The binder covered a surface of a spermine/spermidine acetyltransferase from Acholeplasmataceae where short helices and their connecting loops lie beside a loop near the C terminus. Prolines and other nonpolar side chains are exposed there, flanked by acidic residues and lysines. All structures and binding effects described here were inferred by computation, and none was observed experimentally.

Target sequence: MEYIEIDKKHPPLEVLNLTLKDNQKAYLDPLPVMLKEYENKDQWKAFSIHLDDECHTTIGFAISGRHGNHNTWIEDLMIDKNYQGKGYGTEAIKHLITFLVDTYHIKHVYLSCCSTNTYAFNIYSKLGFKKTNRVNEYNEDILVYTVK

Starting binder, an 87-residue minibinder: SDDEERFRRLARVFRRIIAAAEEHGGDPRLIRMLEDVIEGRSPDDLYWRAIRRVLRHLRRRGDEELYKLILRIVLEPRDFDVALPSQ

Computed backbone of the complex, before any changes:
Amino acid sequence: MEYIEIDKKHPPLEVLNLTLKDNQKAYLDPLPVMLKEYENKDQWKAFSIHLDDECHTTIGFAISGRHGNHNTWIEDLMIDKNYQGKGYGTEAIKHLITFLVDTYHIKHVYLSCCSTNTYAFNIYSKLGFKKTNRVNEYNEDILVYTVK
Amino acid sequence: SDDEERFRRLARVFRRIIAAAEEHGGDPRLIRMLEDVIEGRSPDDLYWRAIRRVLRHLRRRGDEELYKLILRIVLEPRDFDVALPSQ
Repeated sequence: MEYIEIDKKHPPLEVLNLTLKDNQKAYLDPLPVMLKEYENKDQWKAFSIHLDDECHTTIGFAISGRHGNHNTWIEDLMIDKNYQGKGYGTEAIKHLITFLVDTYHIKHVYLSCCSTNTYAFNIYSKLGFKKTNRVNEYNEDILVYTVK
Repeated sequence: SDDEERFRRLARVFRRIIAAAEEHGGDPRLIRMLEDVIEGRSPDDLYWRAIRRVLRHLRRRGDEELYKLILRIVLEPRDFDVALPSQ
């Protein structure tokens, strides 16, 4: 897959047209709202995710970055509903971990996951994310991955 | 600026939704979340975080009509020409 940094202020239409399954919409904010929150934050990067096919099909979106000097985060990761269940989400998380470590040289990568979002939790758990005993401001579990 | 006009339109709509909810024994958590947006605690990430809380709350309740209305107002408030719930 190819990962392209996007302009948060002028997101591509292909990114705006990404869709979720109906049962997933409660766990992720609408993409335009997320982009508005992060559009002036230089330590946060937004990426479009593409297949290596002839059309470079846009299949996903991610926001990741740094909070201070000690914490890196995968703030948002979305794979379009038509491309889920194919390992693309797992591959994207691995890429984002590598990107964050290479960019900021911090060994701890954090994310939040609602306790009822079993689809996302199973992916994170299999990758080695561990629950912390903390929650974010939305009362979602904070998970951590520690790079060896 | 366009952001100031957007906030004023959003605040007017949110105040009317709050008033309607208060008159009919509405959802106090929703009222508090809408008040957090209106208070203008930050024109950057705190506003959008408060809006995210509102949208997540409405989605989890299954209130699709109000969810779509707020999302439209937040994203395109200047072009919004939809009747408000508390007319």

The binder presented mainly its arginine-rich helix 3 to this surface. Each step introduced substitutions into the best design so far, termed the template, and was compared with it. Target residues are identified as such, and all others belong to the binder.

Step 1 introduced D45→E/R56→A in helix 3. D45 had formed a salt bridge with target K41, while R56 had paired with target D29 and E140 and rested against target Y138. The variant was predicted to underperform the template and was discarded. It could not be placed reliably. Alanine cannot pair with carboxylates, a plausible cause, although the longer acid at position 45 may have contributed.

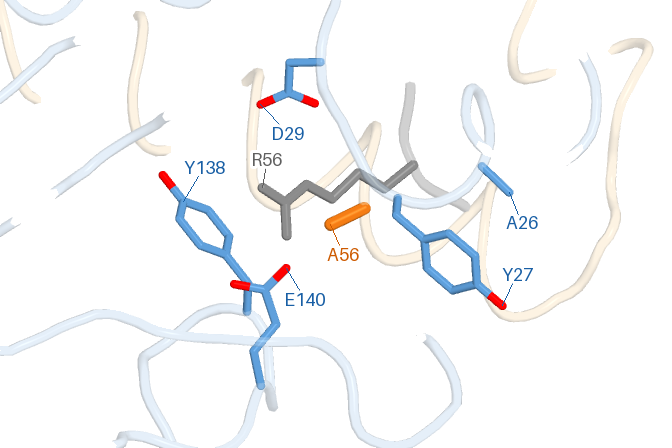
R56→A near target D29, Y138 and E140, with the old side chain in gray, the new one in orange and target residues in blue. In every panel, a dashed line is a polar contact in that particular model; the text follows the consensus of the predictions, so the two can differ.

Step 2 combined R52→V/R53→Y in helix 3 with L71→Y in helix 4. R52 had lain along target V33, M34 and Y138, forming salt bridges with target D29, E37 and E75. R53 had touched target Y138, and L71 target P30. According to the prediction, the set made the binder worse at holding the target. No dependable binding mode emerged, perhaps because two positive charges were removed opposite an acidic patch.

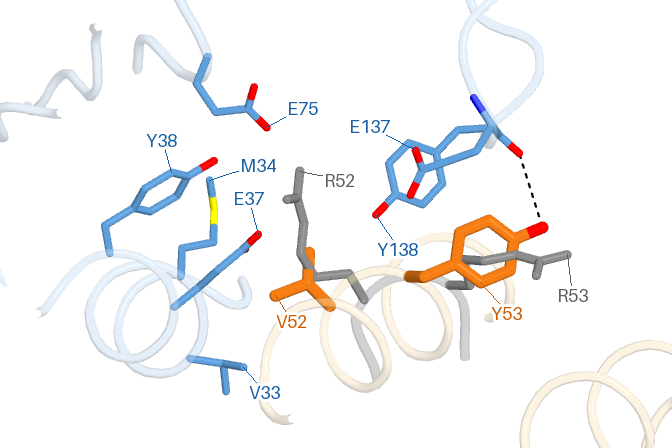
R52→V/R53→Y with target V33, M34, E37, E75 and Y138.

Step 3 tested R59→V/V82→K. R59, in helix 3, had rested on target K25 and A26, whereas V82, in helix 5, had no lasting contact. The pair strengthened predicted binding and became the template. V59 made no persistent contact, but K82 hydrogen-bonded to target N17. L75 also gained target V33 and D79 gained target P32, while L71 loosened from target P30. The new hydrogen bond may have helped, as may removing a positive charge near a target lysine.

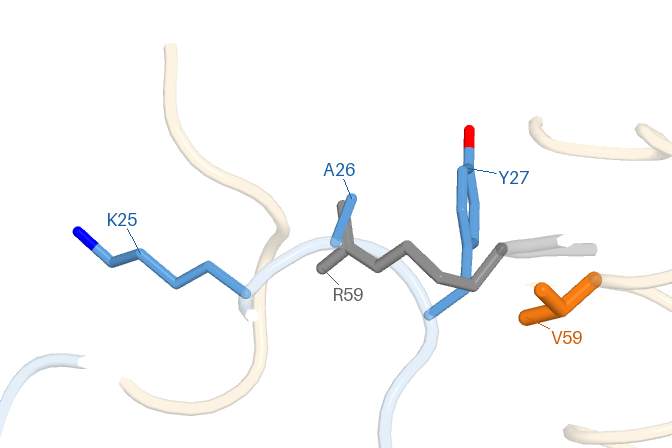
R59→V beside target K25, A26 and Y27.

Step 4 applied V59→R/E64→L/S86→A. Neither V59 nor E64, in helix 4, had engaged the target consistently, and the loop residue S86 had only brushed target D22 and K25. Modelled engagement fell relative to the template, which was retained. R59 now paired with target D29, L64 stayed out of contact, A86 grazed target K25, and L55 shifted from target P30 to V33. The added salt bridge was evidently insufficient, possibly because R52 and R56 already served that aspartate.

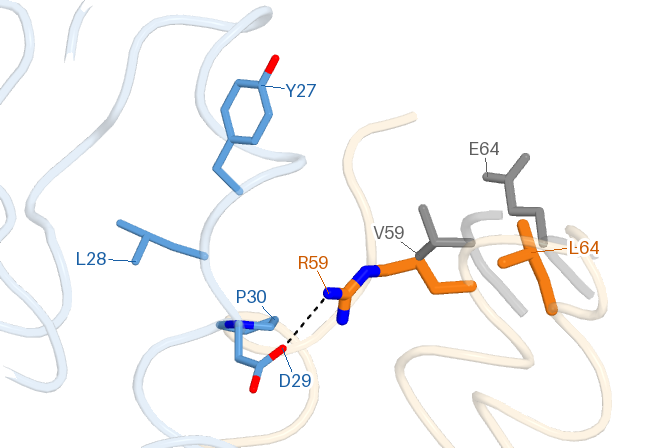
V59→R/E64→L with target Y27, L28, D29 and P30.

Step 5 comprised D45→S/W48→H/V59→R, all in helix 3. D45 had paired with target K41, W48 had covered target V33, K36 and E37, and V59 had no stable partner. The variant was predicted to fall far short of the template, and its position was uncertain. Losing a charge pair while shrinking the neighbouring ring may have loosened this end of the helix, though the returning arginine could share responsibility.

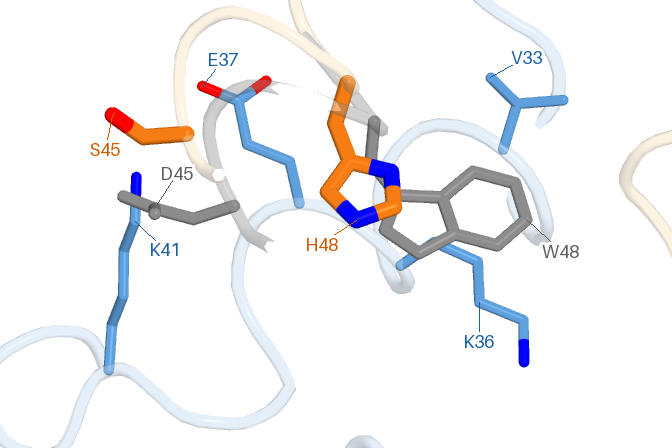
D45→S/W48→H facing target V33, K36, E37 and K41.

Step 6 made R56→I/V59→Y. R56 had contacted target D29 and Y138, forming a salt bridge with the former, and V59 had remained free. The prediction left the binder much less able to hold the target, with no well-defined complex. As in step 1, an uncharged residue stood where arginine had met a carboxylate. The bulk of Y59 may have added to the cost.

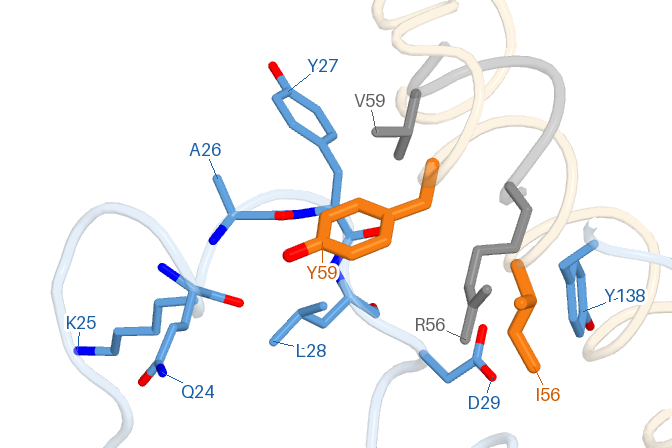
R56→I/V59→Y superposed on the template's pose, near target K25, A26, D29 and Y138.

Step 7 introduced R49→S/R52→K/R60→M along helix 3. R49 had paired with target E37 and E137, R52 with target D29, E37 and E75, and R60 had skimmed target Y138. The substitutions greatly weakened predicted binding. S49 only grazed target E37 and Y138, and M60 had no regular contact. K52 kept the salt bridges to target D29 and E37 but lost target E75, V33 and M34. Lysine preserves charge without arginine's broad guanidinium group, which may matter among several carboxylates, although the loss of R49 could be equally important.

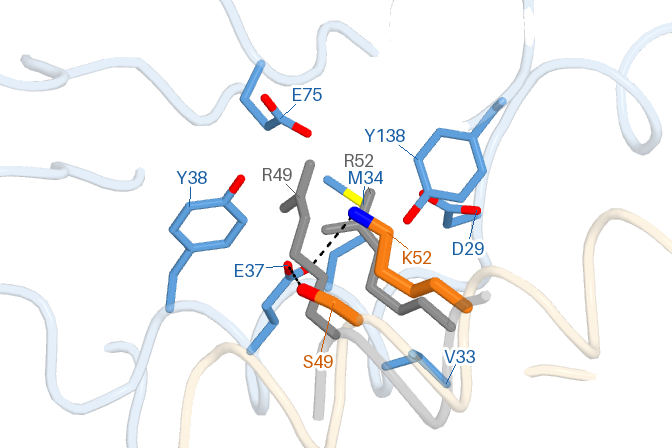
R49→S/R52→K among target D29, M34, E37, E75 and Y138.

Step 8 tested W48→E/R56→D. W48 had lain over target V33, K36 and E37, and R56 against target D29 and Y138. Computed engagement dropped sharply, and the template stood. The variant found no convincing placement. Each new carboxylate would have faced an acidic target residue, E37 or D29, making repulsion a likely explanation.

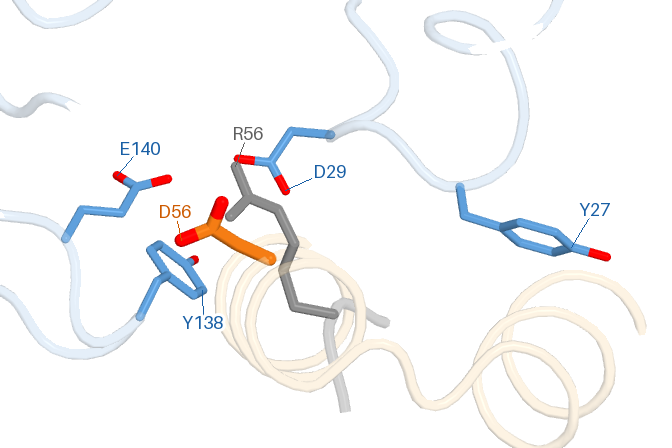
R56→D superposed on the template's pose, with target Y27, D29, Y138 and E140.

Step 9 paired R52→V with Y67→R in helix 4. R52 had linked target D29, E37 and E75 while lying on target V33 and M34, and Y67 had lightly touched target P30. This variant was expected to perform far below the template. Its binding mode was unresolved, as in step 2, suggesting that short, neutral valine could not replace R52, though that substitution was never tested alone.

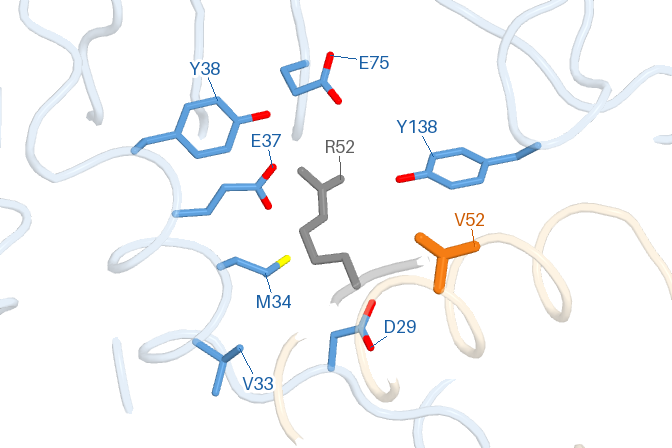
R52→V with target D29, V33, M34, E37 and E75.

Step 10 applied L71→H/L75→M. L71 had skirted target P30 and V33, and L75, in the following loop, had sat against target P32 and V33. By prediction, the binder became much worse at holding the target and had no reliable orientation. Polar histidine and flexible methionine may have suited this nonpolar ridge less well than leucine, or disturbed the binder's own packing.

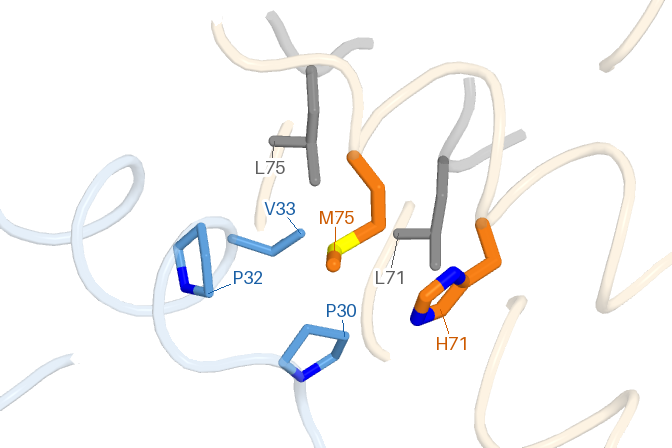
L71→H/L75→M superposed on the template's pose, beside target P30, P32 and V33.

Step 11 made L75→N/D79→N. L75 had touched target P32 and V33, and D79, in helix 5, had also met target P32. The pair markedly weakened modelled binding and was dropped. No trustworthy complex was obtained. An amide at position 75 would be poorly compensated for losing water against proline and valine, while the effect of neutralizing D79 remained unknown.

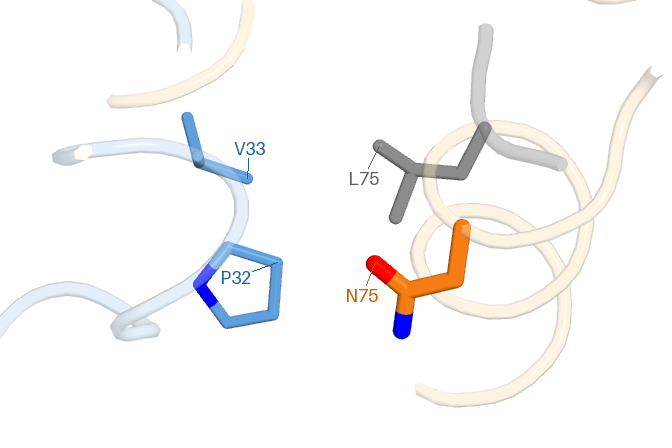
L75→N next to target P32 and V33.

Step 12 combined I51→F with E64→H. I51, in helix 3, had packed against target V33, and E64 had no sustained contact. Predicted engagement was greatly reduced relative to the template. The variant's placement was unclear, so contacts offered no explanation, although a rigid phenyl ring might have crowded the space that isoleucine filled.

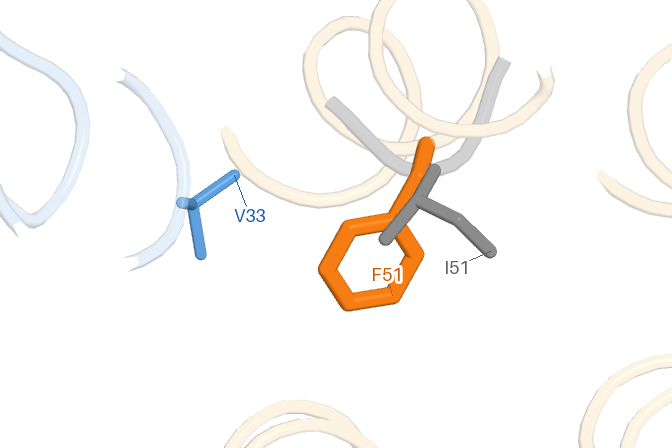
I51→F opposite target V33.

Step 13 introduced W48→H/R53→V. W48 had spanned target V33, K36 and E37, and R53 had leaned on target E137 and Y138. In the model, the variant underperformed the template. V53 kept both neighbours, but H48 no longer reached target V33. R52 also lost its packing against target E37, and L55 moved from target P30 to V33. A smaller, more polar ring and less positive charge near the acidic loop were both plausible costs.

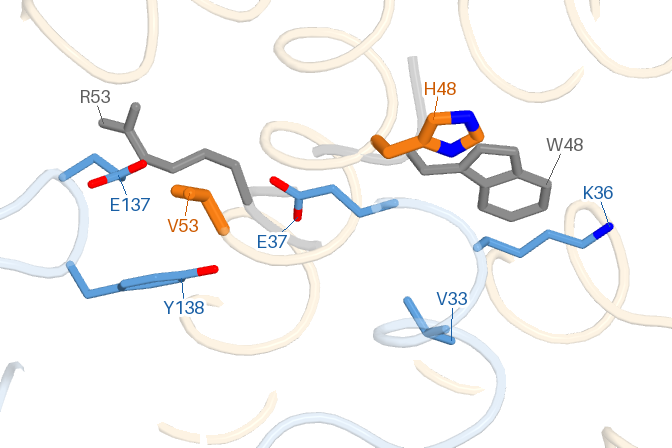
W48→H/R53→V with target V33, K36, E37, E137 and Y138.

Step 14 tested R49→K/R56→I. R49 had formed salt bridges with target E37 and E137, and R56 with target D29. The calculation made the binder far poorer at holding the target. K49 remained paired only with target E137, and I56 touched only target Y138. Farther away, D79 left target P32 and K82 lost its hydrogen bond to target N17. Thinning the central charge network may thus have unsettled the periphery.

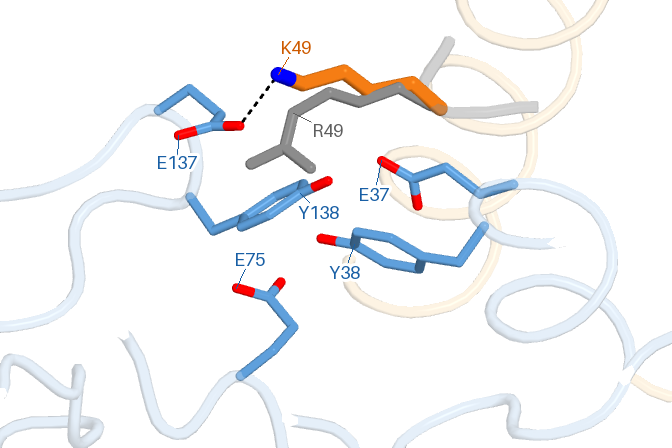
R49→K among target E37, Y38, E75, E137 and Y138.

Step 15 applied E22→R/A83→Y. E22, in helix 1, had no steady partner on the target, and A83, in helix 5, had just reached target P30. The substitutions strengthened computed binding and were carried forward. R22 stayed clear of the target, whereas Y83 packed against target P30 and P32 and hydrogen-bonded to the backbone of target L31. R53 gained a salt bridge with target E137, and D3 one with target K36, albeit near the like charge of target E39. L75 lost target V33. Tyrosine, offering a ring to the prolines and a polar group to the backbone, was the likelier contributor, but its effect was not isolated.

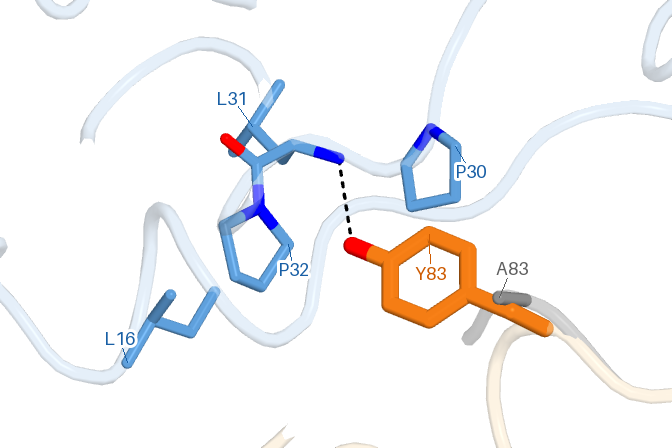
A83→Y with target L16, P30, L31 and P32, the previous binder superposed on the new pose.

Step 16 made D3→E/W48→Y. D3, in helix 1, had paired with target K36 while lying near target E39, and W48 had rested on target K36 and E37. Modelled engagement was much lower than the template's, and the pair was rejected. Y48 kept the tryptophan's contacts, but E3 lost the salt bridge and remained near target E39. R53 lost its pairing with target E137, and the hydrogen bonds from K82 to target N17 and from the L84 backbone to target K25 disappeared. Uncompensated repulsion at E3 may have contributed, though it did not readily explain such distant losses.

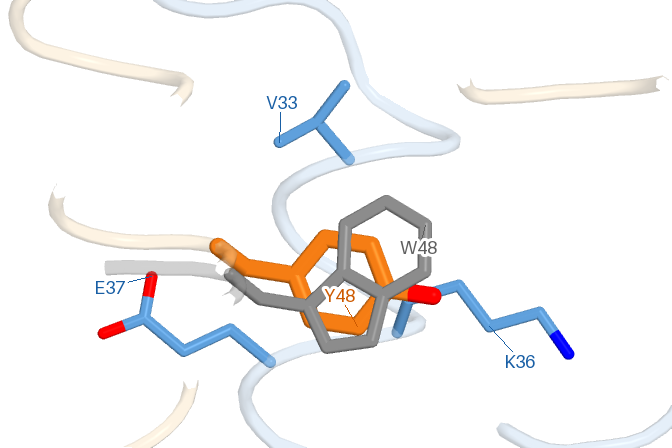
W48→Y facing target V33, K36 and E37.

Step 17 introduced R53→M/R56→Y. R53 had paired with target E137 and R56 with target D29 and E140, both also touching target Y138. The variant was predicted to perform below the template. M53 retained only target Y138, while Y56 made glancing contact with target A26, C114, Y138 and E140. D3 also disengaged from target K36. Neutral side chains, even large ones, apparently could not make up for the lost salt bridges.

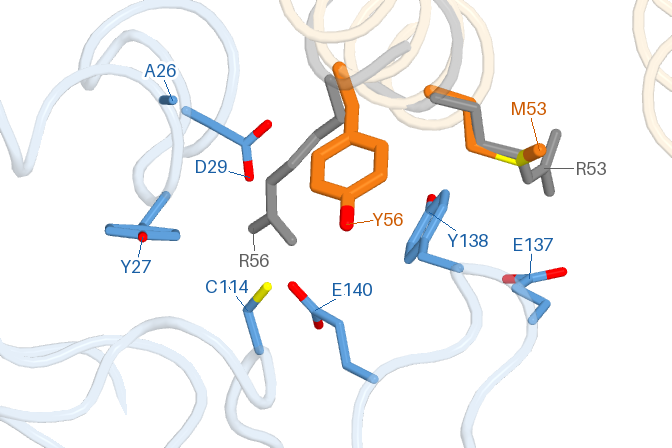
R53→M/R56→Y near target A26, D29, C114, E137, Y138 and E140.

Step 18 combined F7→R/W48→Y/V59→M. F7, in helix 1, had no lasting target contact, W48 had touched target K36 and E37, and V59 had by now settled against target A26. According to the prediction, the set made the binder better at holding the target, and it became the template. R7 remained out of contact, M59 kept target A26, and Y48, I51 and R52 all gained target V33. R56 hydrogen-bonded to the backbone of target Y27, while R52 lost a hydrogen bond to target Y138 and D3 left target K36 and E39. Closer seating of helix 3 may explain the gain. Since W48→Y also occurred in the unfavorable step 16, its value appeared to depend on its companions.

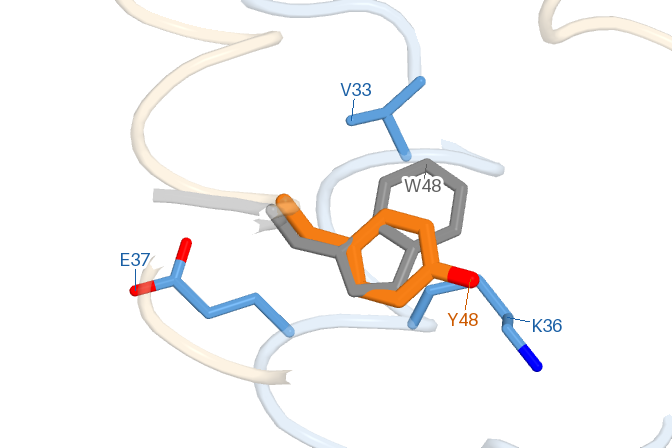
W48→Y with target V33, K36 and E37.

This design was the best overall, with a confidently modelled interface and much better predicted binding than the starting binder. It differed from the start by F7→R/E22→R/W48→Y/R59→M/V82→K/A83→Y.

Final sequence: SDDEERRRRLARVFRRIIAAAREHGGDPRLIRMLEDVIEGRSPDDLYYRAIRRVLRHLMRRGDEELYKLILRIVLEPRDFDKYLPSQ

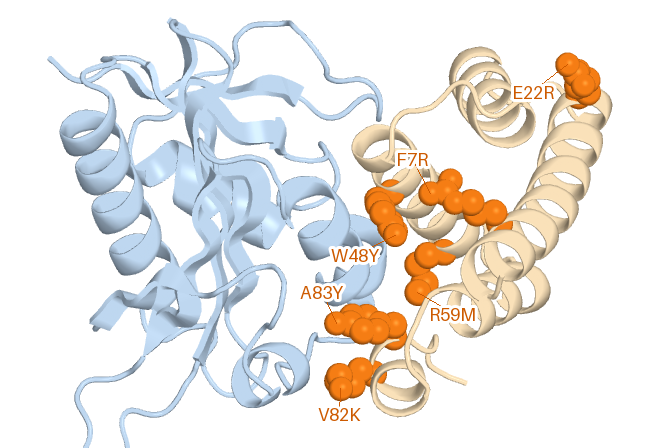
The final complex, with the target in pale blue, the binder in pale orange and side chains differing from the start as orange spheres.

With the caveat that substitutions were always tested in groups, the predictions favored arginines at binder positions 49, 52 and 56, facing the acidic patch of target D29, E37, E75, E137 and E140. R53 supported them at target Y138, and D45 paired with target K41. Around target P30, P32 and V33, they favored aliphatic side chains at 51, 55 and 75, tryptophan or tyrosine at 48, and a tyrosine at 83 that also reached the target backbone. At the edges, the preferred designs carried valine or methionine at 59, near target A26, and lysine at 82, beside target N17. The predictions argued against neutral or acidic replacements for the central arginines, and even lysine at 49 or 52. Variants with histidine or glutamate at 48, phenylalanine at 51, arginine or tyrosine at 59, or polar residues at 71 or 75 were likewise disfavored.